# Side-chain replacements in a nanobody against a Uma2 family endonuclease

The target was a Uma2 family endonuclease from Cyanophyceae, possibly a single domain of it.

Target sequence: MVQVIQKTLTLDEFLQLPETKPASEYIDGQIIQKPIPQGKHSIVQSELVPAINIVVKQKKIARAFPELRCTFGGRSIVPDIAVFLWSKIPRDENGEVSNTFLIFPDWTIEILSPAQNQTKVTKNILHCLNYGTQFVVIVVLL

Starting nanobody, numbered sequentially rather than by an antibody scheme: QVQLVESGGGLVQVGGSLRLSCVVSGSISDNYIIGWYRQAPGKRREMVADIARSGSSYYAGSVKGRFTISRDNAKKTSYLQMNNVKPEDTGVYYCRLASSREYWGQGTQVTVSS

Co-folded model of the target and the binder:
């Protein structure tokens, strides 16, 4: 059997690559591209973000972000929806929301379709919880 | 207003041990990630290890089994115990804290002599 030796990228090397569409994640030394969202997934994601923000943004409690890259614990993941408490939102030198999030979100929401790799989603959930994420909400599409 | 001060760097022989410390000063909630990065001459800065408040930790493959990260939340201090050091461990070691902002220390030099 011919064994192919593949170069694996470090996290830092992965982060220097151009972003892909759909986004790629860095998990356990592997680059895994997220599946292309289909109609039901897109509707739920696009409606949940503003629904959450209507409740929490006005009082500066928290903010929901769709498809936000979060890099922590040697991994770089892109939850379907990440929610950050207001005081935890990374800010740049101008006080604006940073483009780079190098910490775990306070909540995540994962929207599961039948085509998704459930093992990868479970690994992401456990990684978030282990690092300090308070809640993970799972929305299962049938 | 948050500052990180590293200490413990220096010269160490191959196979030896060294312990780095990083003290966090300033007002910050303790739900942060703290860790260590290193940069060798001519190379990019690379992650070495990090640790969450809970004690959950990650190690780069190149140091796993040889280095141990820990934190003392009461003292606001992170430690990197470097055992069985190799020439490729030579570099400047930076403490990093991630919260609502990213904070870096000034770096401490570790030199592994053969």
């Amino acid at each position: 059997m011919v064994q192919v030796i593949q170069k694996t990228l470090t996290l830092d090397e992965f982060l220097q690559l151009p972003e892909t569409k759909p986004a790629s994640e860095y998990i356990d030394g592997q680059i895994i591209q997220k599946p292309i969202p289909q109609g039901k997934h897109s509707i739920v994601q696009s409606e949940l973000v503003p629904a959450i923000n209507i409740v929490v943004k006005q009082k500066k409690i928290a903010r929901a972000f769709p498809e936000l890259r979060c890099t922590f614990g040697g991994r770089s993941i892109v939850p379907d929806i990440a929610v950050f408490l207001w005081s935890k939102i990374p800010r740049d030198e101008n006080g604006e929301v940073s483009n780079t999030f190098l910490i775990f979100p306070d909540w995540t929401i994962e929207i599961l379709s039948p085509a998704q790799n459930q093992t990868k989603v479970t690994k992401n959930i456990l990684h978030c919880l282990n690092y300090g994420t308070q809640f993970v909400v799972i929305v299962v599409l049938l | 207003q948050v500052q990180l001060v590293e200490s413990g760097g220096g010269l160490v022989q191959v196979g030896g041990s060294l312990r780095l410390s990083c003290v966090v000063s300033g007002s910050i909630s303790d739900n942060y990630i703290i860790g260590w990065y290193r940069q060798a001459p001519g190379k990019r800065r690379e992650m070495v290890a990090d640790i969450a408040r809970s004690g959950s930790s990650y190690y780069a493959g190149s140091v796993k089994g040889r280095f141990t990260i820990s934190r003392d939340n009461a003292k606001k201090t992170s430690y990197l115990q470097m055992n069985n050091v190799k020439p490729e461990d030579t570099g400047v070691y930076y403490c990093r804290l991630a919260s609502s902002r990213e904070y870096w220390g000034q770096g401490t030099q570790v030199t592994v002599s053969s």

All structures and outcomes below were computed, and remain plausible predictions that no measurement has verified.

## 1. D50→F + S57→V + Y58→T

The first trial, D50→F + S57→V + Y58→T in CDR2, gave a far poorer predicted binder that could not be placed reliably on the target. D50 had hydrogen-bonded to target Y131 and the G73 backbone, while Y58 had rested on the loop glycines G73 and G74. Phenylalanine cannot make those bonds and threonine covers less surface, but neither could be blamed individually. The starting design remained the baseline.

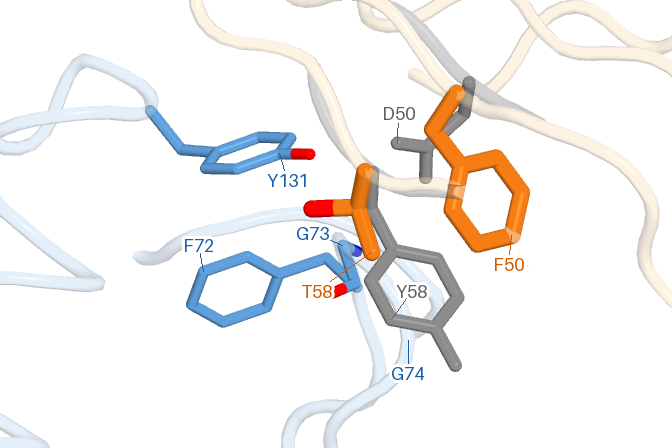
D50→F and Y58→T are overlaid on the earlier pose near target F72, G73, G74 and Y131, with old side chains gray, new ones orange and target residues blue. Here and below, any dashes link polar atoms that lie close in one sampled model; the text goes by what most predictions agree on, which may be fewer bonds.

## 2. I33→N + S56→D + S99→Q

With I33→N + S56→D + S99→Q, the nanobody was predicted to bind much more weakly, and its position became uncertain. I33 in CDR1 had nestled against target F72, I103, F104 and Y131, a hydrophobic patch ill suited to asparagine. That mismatch was a plausible cause, although the trial also altered S56, which had bonded to the target's N130 backbone, and the peripheral S99.

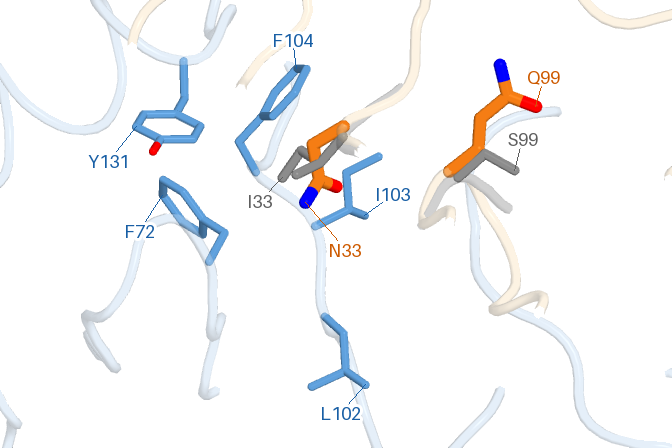
I33→N and S99→Q are overlaid on the earlier pose with target F72, L102, I103, F104 and Y131.

## 3. Y58→I

Y58→I alone was expected to make a much weaker binder, again without a dependable binding geometry. The tyrosine had contacted target G73 and G74 and bonded through its backbone to Y131. Glycines expose the main chain, which a flat ring probably covers better than a branched aliphatic group.

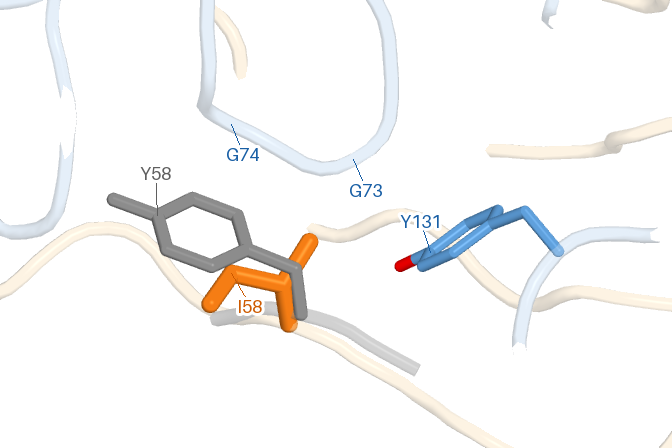
Y58→I is shown beside target G73, G74 and Y131.

## 4. A52→G

A52→G produced a better predicted binder and became the baseline. The CDR2 alanine had pressed against target Y131, which glycine only grazed, yet neighbouring R53 gained a main-chain hydrogen bond with that residue. Binder N31 also gained contact with target K88 and a bond to D106. Although S54 lost its bond to target N130 and R96 loosened from L102, removing the methyl group seemed to let the loops settle more favorably.

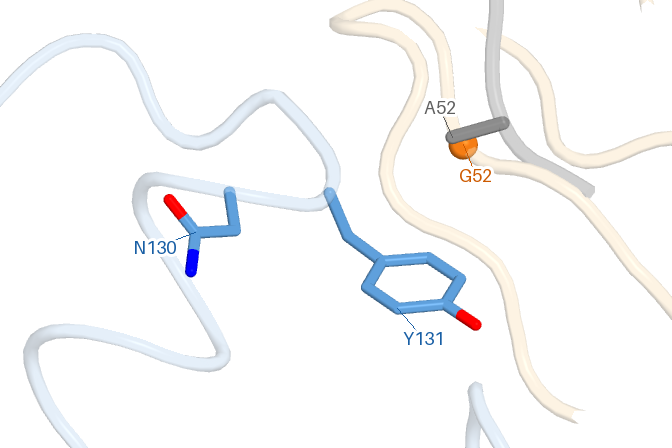
A52→G is shown with target N130 and Y131.

## 5. S99→N

The CDR3 replacement S99→N was predicted to bind more weakly and was dropped. Both side chains merely brushed target K88, P90 and I103, so the contacts did not explain the loss.

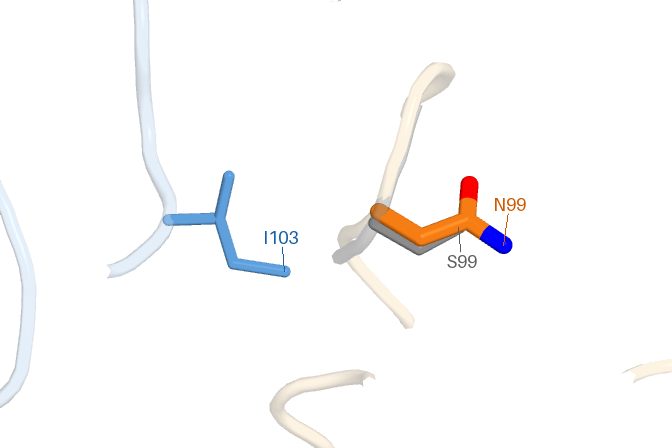
S99→N is shown near target I103.

## 6. N31→D + Y58→R + S99→G

N31→D + Y58→R + S99→G yielded a far poorer predicted binder with no trustworthy placement. N31 had been hydrogen-bonding to both target K88 and D106, and aspartate would bring a negative charge close to the latter. The loss of the Y58 ring or added flexibility at position 99 could also have contributed.

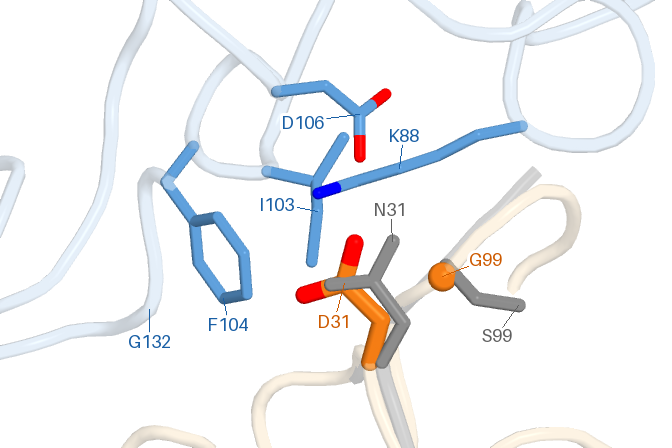
N31→D and S99→G are overlaid on the earlier pose with target K88, I103, F104, D106 and G132.

## 7. S54→T

S54→T was expected to be a stronger binder and was carried forward. The CDR2 serine had only skimmed target L129 to G132, where a helix ends, whereas threonine hydrogen-bonded to the N130 backbone. Its branching may have held the hydroxyl in a more useful orientation.

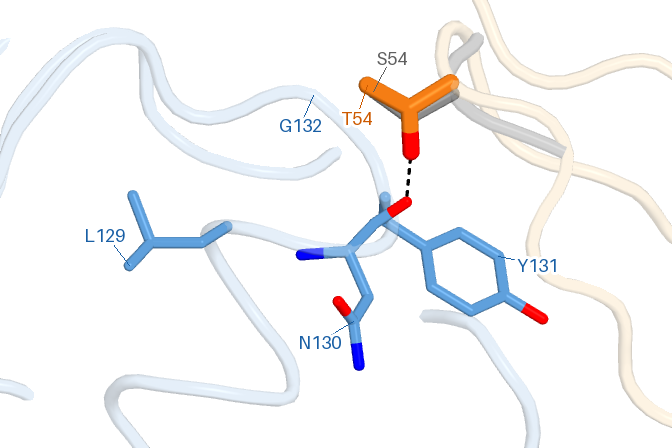
S54→T is shown against target L129, N130, Y131 and G132.

## 8. S100→T

The same replacement in CDR3, S100→T, was predicted to bind far more weakly and was discarded. Serine had bonded to the target's S87 backbone and leaned on K88. Threonine touched both without that bond, and binder N31 lost its hold on target K88 and D106. The extra methyl group probably crowded this short helix and disturbed the neighbouring contacts.

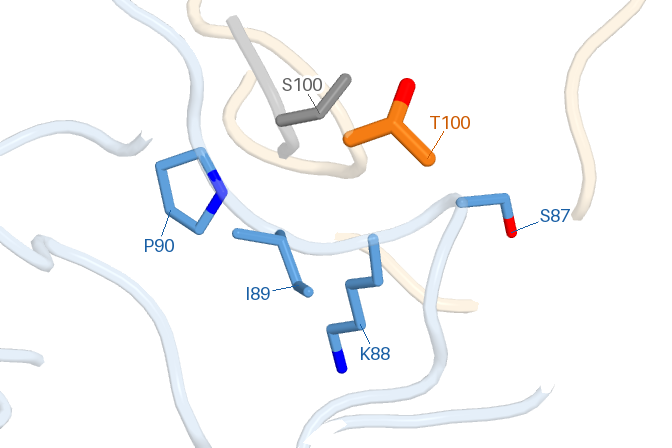
S100→T is shown with target S87, K88, I89 and P90.

## 9. S57→F

S57→F made a poorer predicted binder, leaving the baseline unchanged. Like serine, the ring at this CDR2 position hardly reached target Y131, and no change in contacts accounted for the decline.

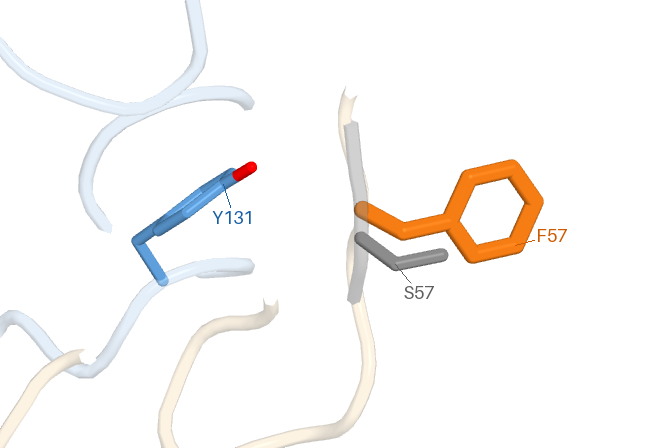
S57→F is shown near target Y131.

## 10. S56→F

One position earlier, S56→F was predicted to bind more tightly and entered the baseline. Serine and phenylalanine both lay against target N130 and Y131. The ring may have covered them more fully, but it gained no new partner to confirm this.

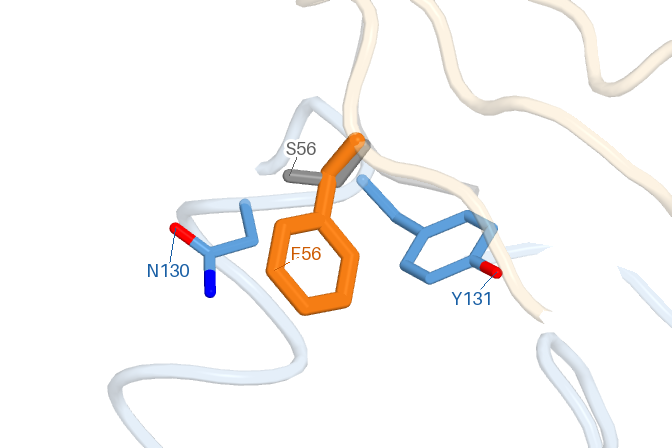
S56→F is shown beside target N130 and Y131.

## 11. Y32→E + Y58→F + R96→I

Y32→E + Y58→F + R96→I was expected to be a much weaker binder and was not kept. F58 preserved the tyrosine's contacts, and positions 32 and 96 stayed marginal, near target I103 and F104 and near L102, respectively. Elsewhere, binder N31 lost its bond to target K88 and R53 its contact with G132, while M47, D50 and A98 gained contacts with target G74, G73 and L102. A charged E32 beside hydrophobic residues may have been unfavorable, but these mixed shifts identified no single cause.

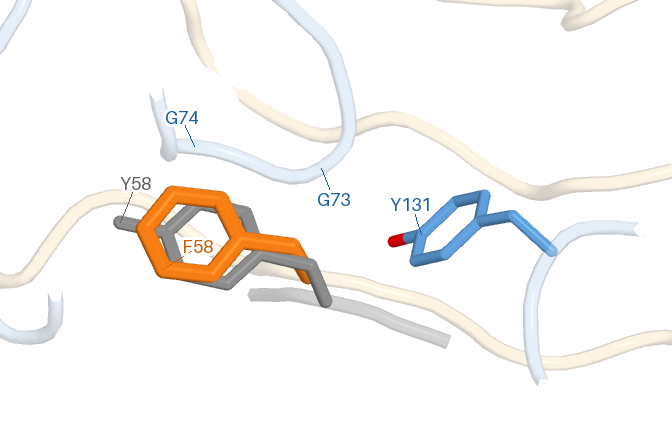
Y58→F is shown with target G73, G74 and Y131.

## 12. N31→K + Y32→M + F56→W

The combination N31→K + Y32→M + F56→W was a poorer predicted binder and was set aside. K31 formed a salt bridge with target D106 and a hydrogen bond to the F104 backbone, but gave up the bond to K88, whose positive charge it now approached. M32 remained peripheral, W56 kept the phenylalanine's partners, and binder D50 gained a bond to the target's G73 backbone. New polar contacts thus did not guarantee improvement, though the responsible replacement was unresolved.

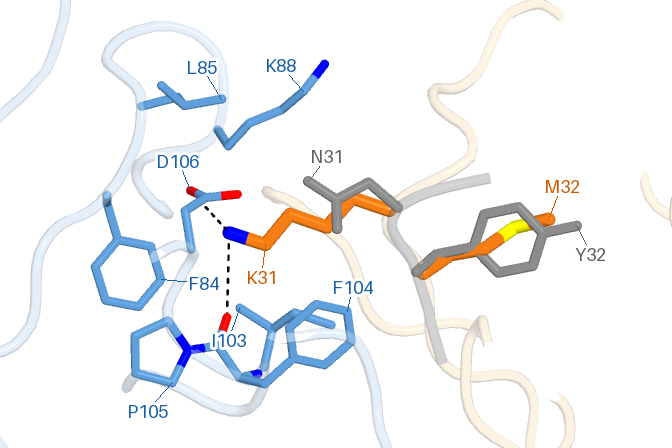
N31→K and Y32→M are shown with target residues including K88, I103, F104 and D106.

## 13. F56→G + A98→V + S100→A

F56→G + A98→V + S100→A was predicted to bind more tightly, and all three replacements joined the baseline. G56 traded the ring's contacts for a main-chain hydrogen bond with target N130. Nearby, binder T54 stopped pressing on N130 but added bonds to the L129 and G132 backbones and settled against G132. In CDR3, V98 reached the hydrophobic target L102, which alanine had scarcely touched, and A100 maintained contact with K88. A closer CDR2 fit and added nonpolar contact could each have helped, but their shares were not separated.

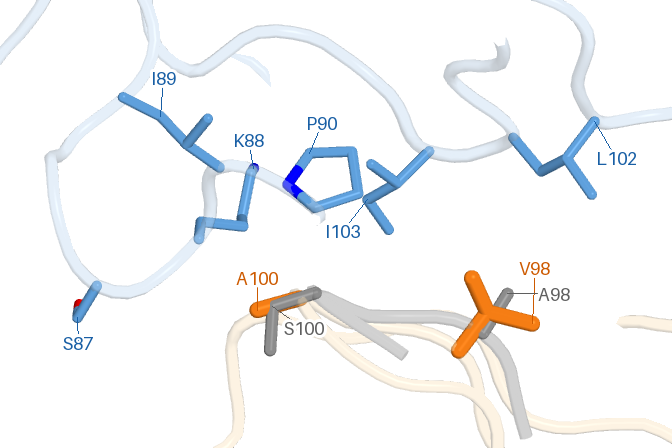
S100→A and A98→V are shown with target S87, K88, I89, P90, L102 and I103.

## 14. I51→R

I51→R left predicted binding essentially unchanged and was not adopted. Either residue at this CDR2 position made only glancing contact with target Y131, and a new main-chain bond between binder G55 and target N130 brought no evident benefit.

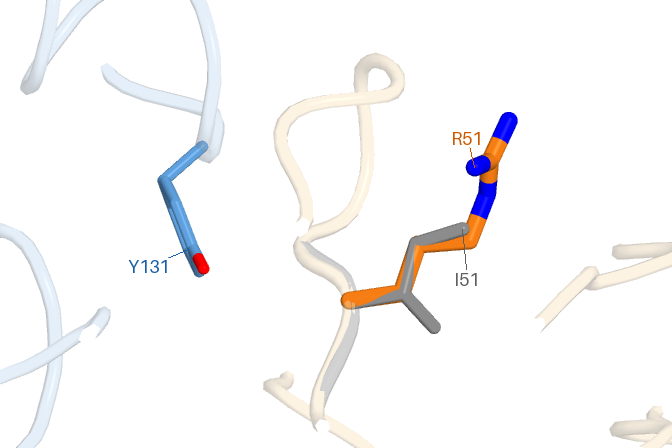
I51→R is shown near target Y131.

## 15. R96→I

R96→I was expected to bind about as well as the baseline, which was retained. The CDR3 arginine had only brushed target L102, and isoleucine made no lasting contact. This suggested that the other two replacements drove the loss in trial 11, although the baseline had since changed.

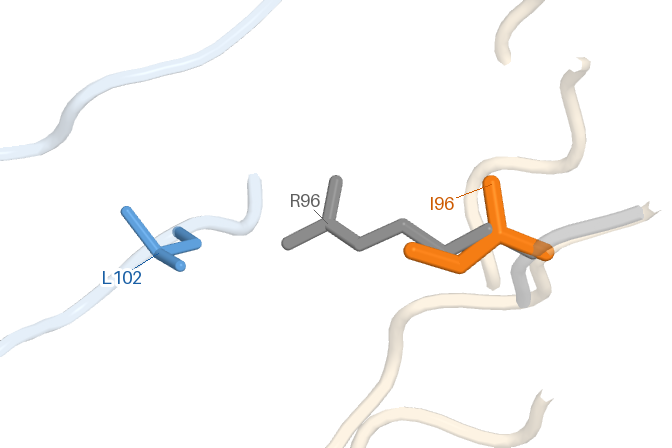
R96→I is shown near target L102.

## 16. G52→N

G52→N gave a far poorer predicted binder with no well-defined position on the target. Glycine had sat just beside target Y131. Together with its earlier advantage over alanine, this implied that the site had little room for a side chain, or needed glycine's backbone freedom.

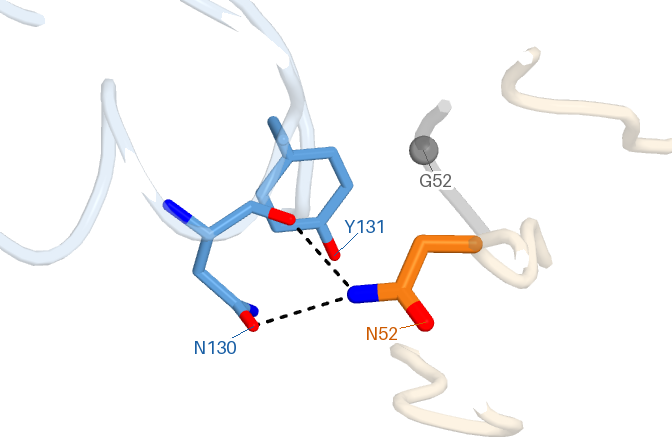
G52→N is shown with target N130 and Y131.

## What the predictions favored

The best design came from trial 13 and differed from the start by A52→G + S54→T + S56→G + A98→V + S100→A. It was a far better predicted binder than the original, with a confidently modelled interface.

Final sequence: QVQLVESGGGLVQVGGSLRLSCVVSGSISDNYIIGWYRQAPGKRREMVADIGRTGGSYYAGSVKGRFTISRDNAKKTSYLQMNNVKPEDTGVYYCRLVSAREYWGQGTQVTVSS

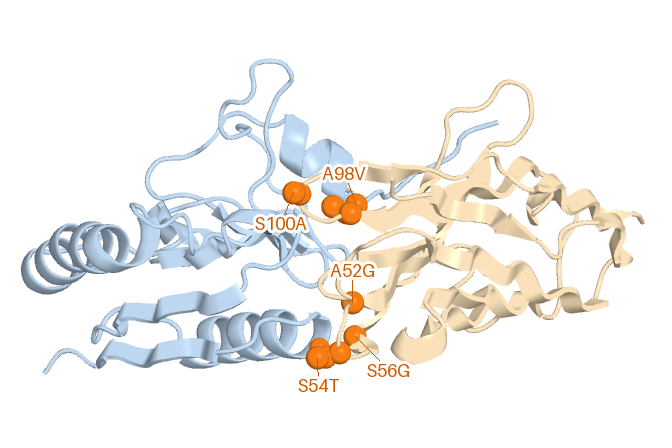
The whole final complex is shown with the target pale blue, the binder pale orange and the side chains that differ from the start as orange spheres.

The predictions favored a compact CDR2 against target L129 to G132. Glycine suited binder position 52 and threonine position 54, while R53, T54 and G56 bonded to the target backbone. Position 56 was less restrictive, since phenylalanine also served. Alongside, binder D50 bonded to target Y131, and the aromatic Y58 covered G73 and G74.

Elsewhere, the favored designs kept the hydrophobic I33 against target F72, I103, F104 and Y131, and the neutral, polar N31 between K88 and D106. Valine at 98 met target L102, and a small serine or alanine at 100 fitted beside K88, although V98 and A100 were never tested alone.

The predictions argued most clearly against asparagine at binder position 52, isoleucine at 58 and threonine at 100, and less strongly against F57 and N99. Charges at 31 or 32, a polar residue at 33 and loss of D50 were suspect, but appeared only in combinations. The replacements at 51 and 96 offered no predicted gain.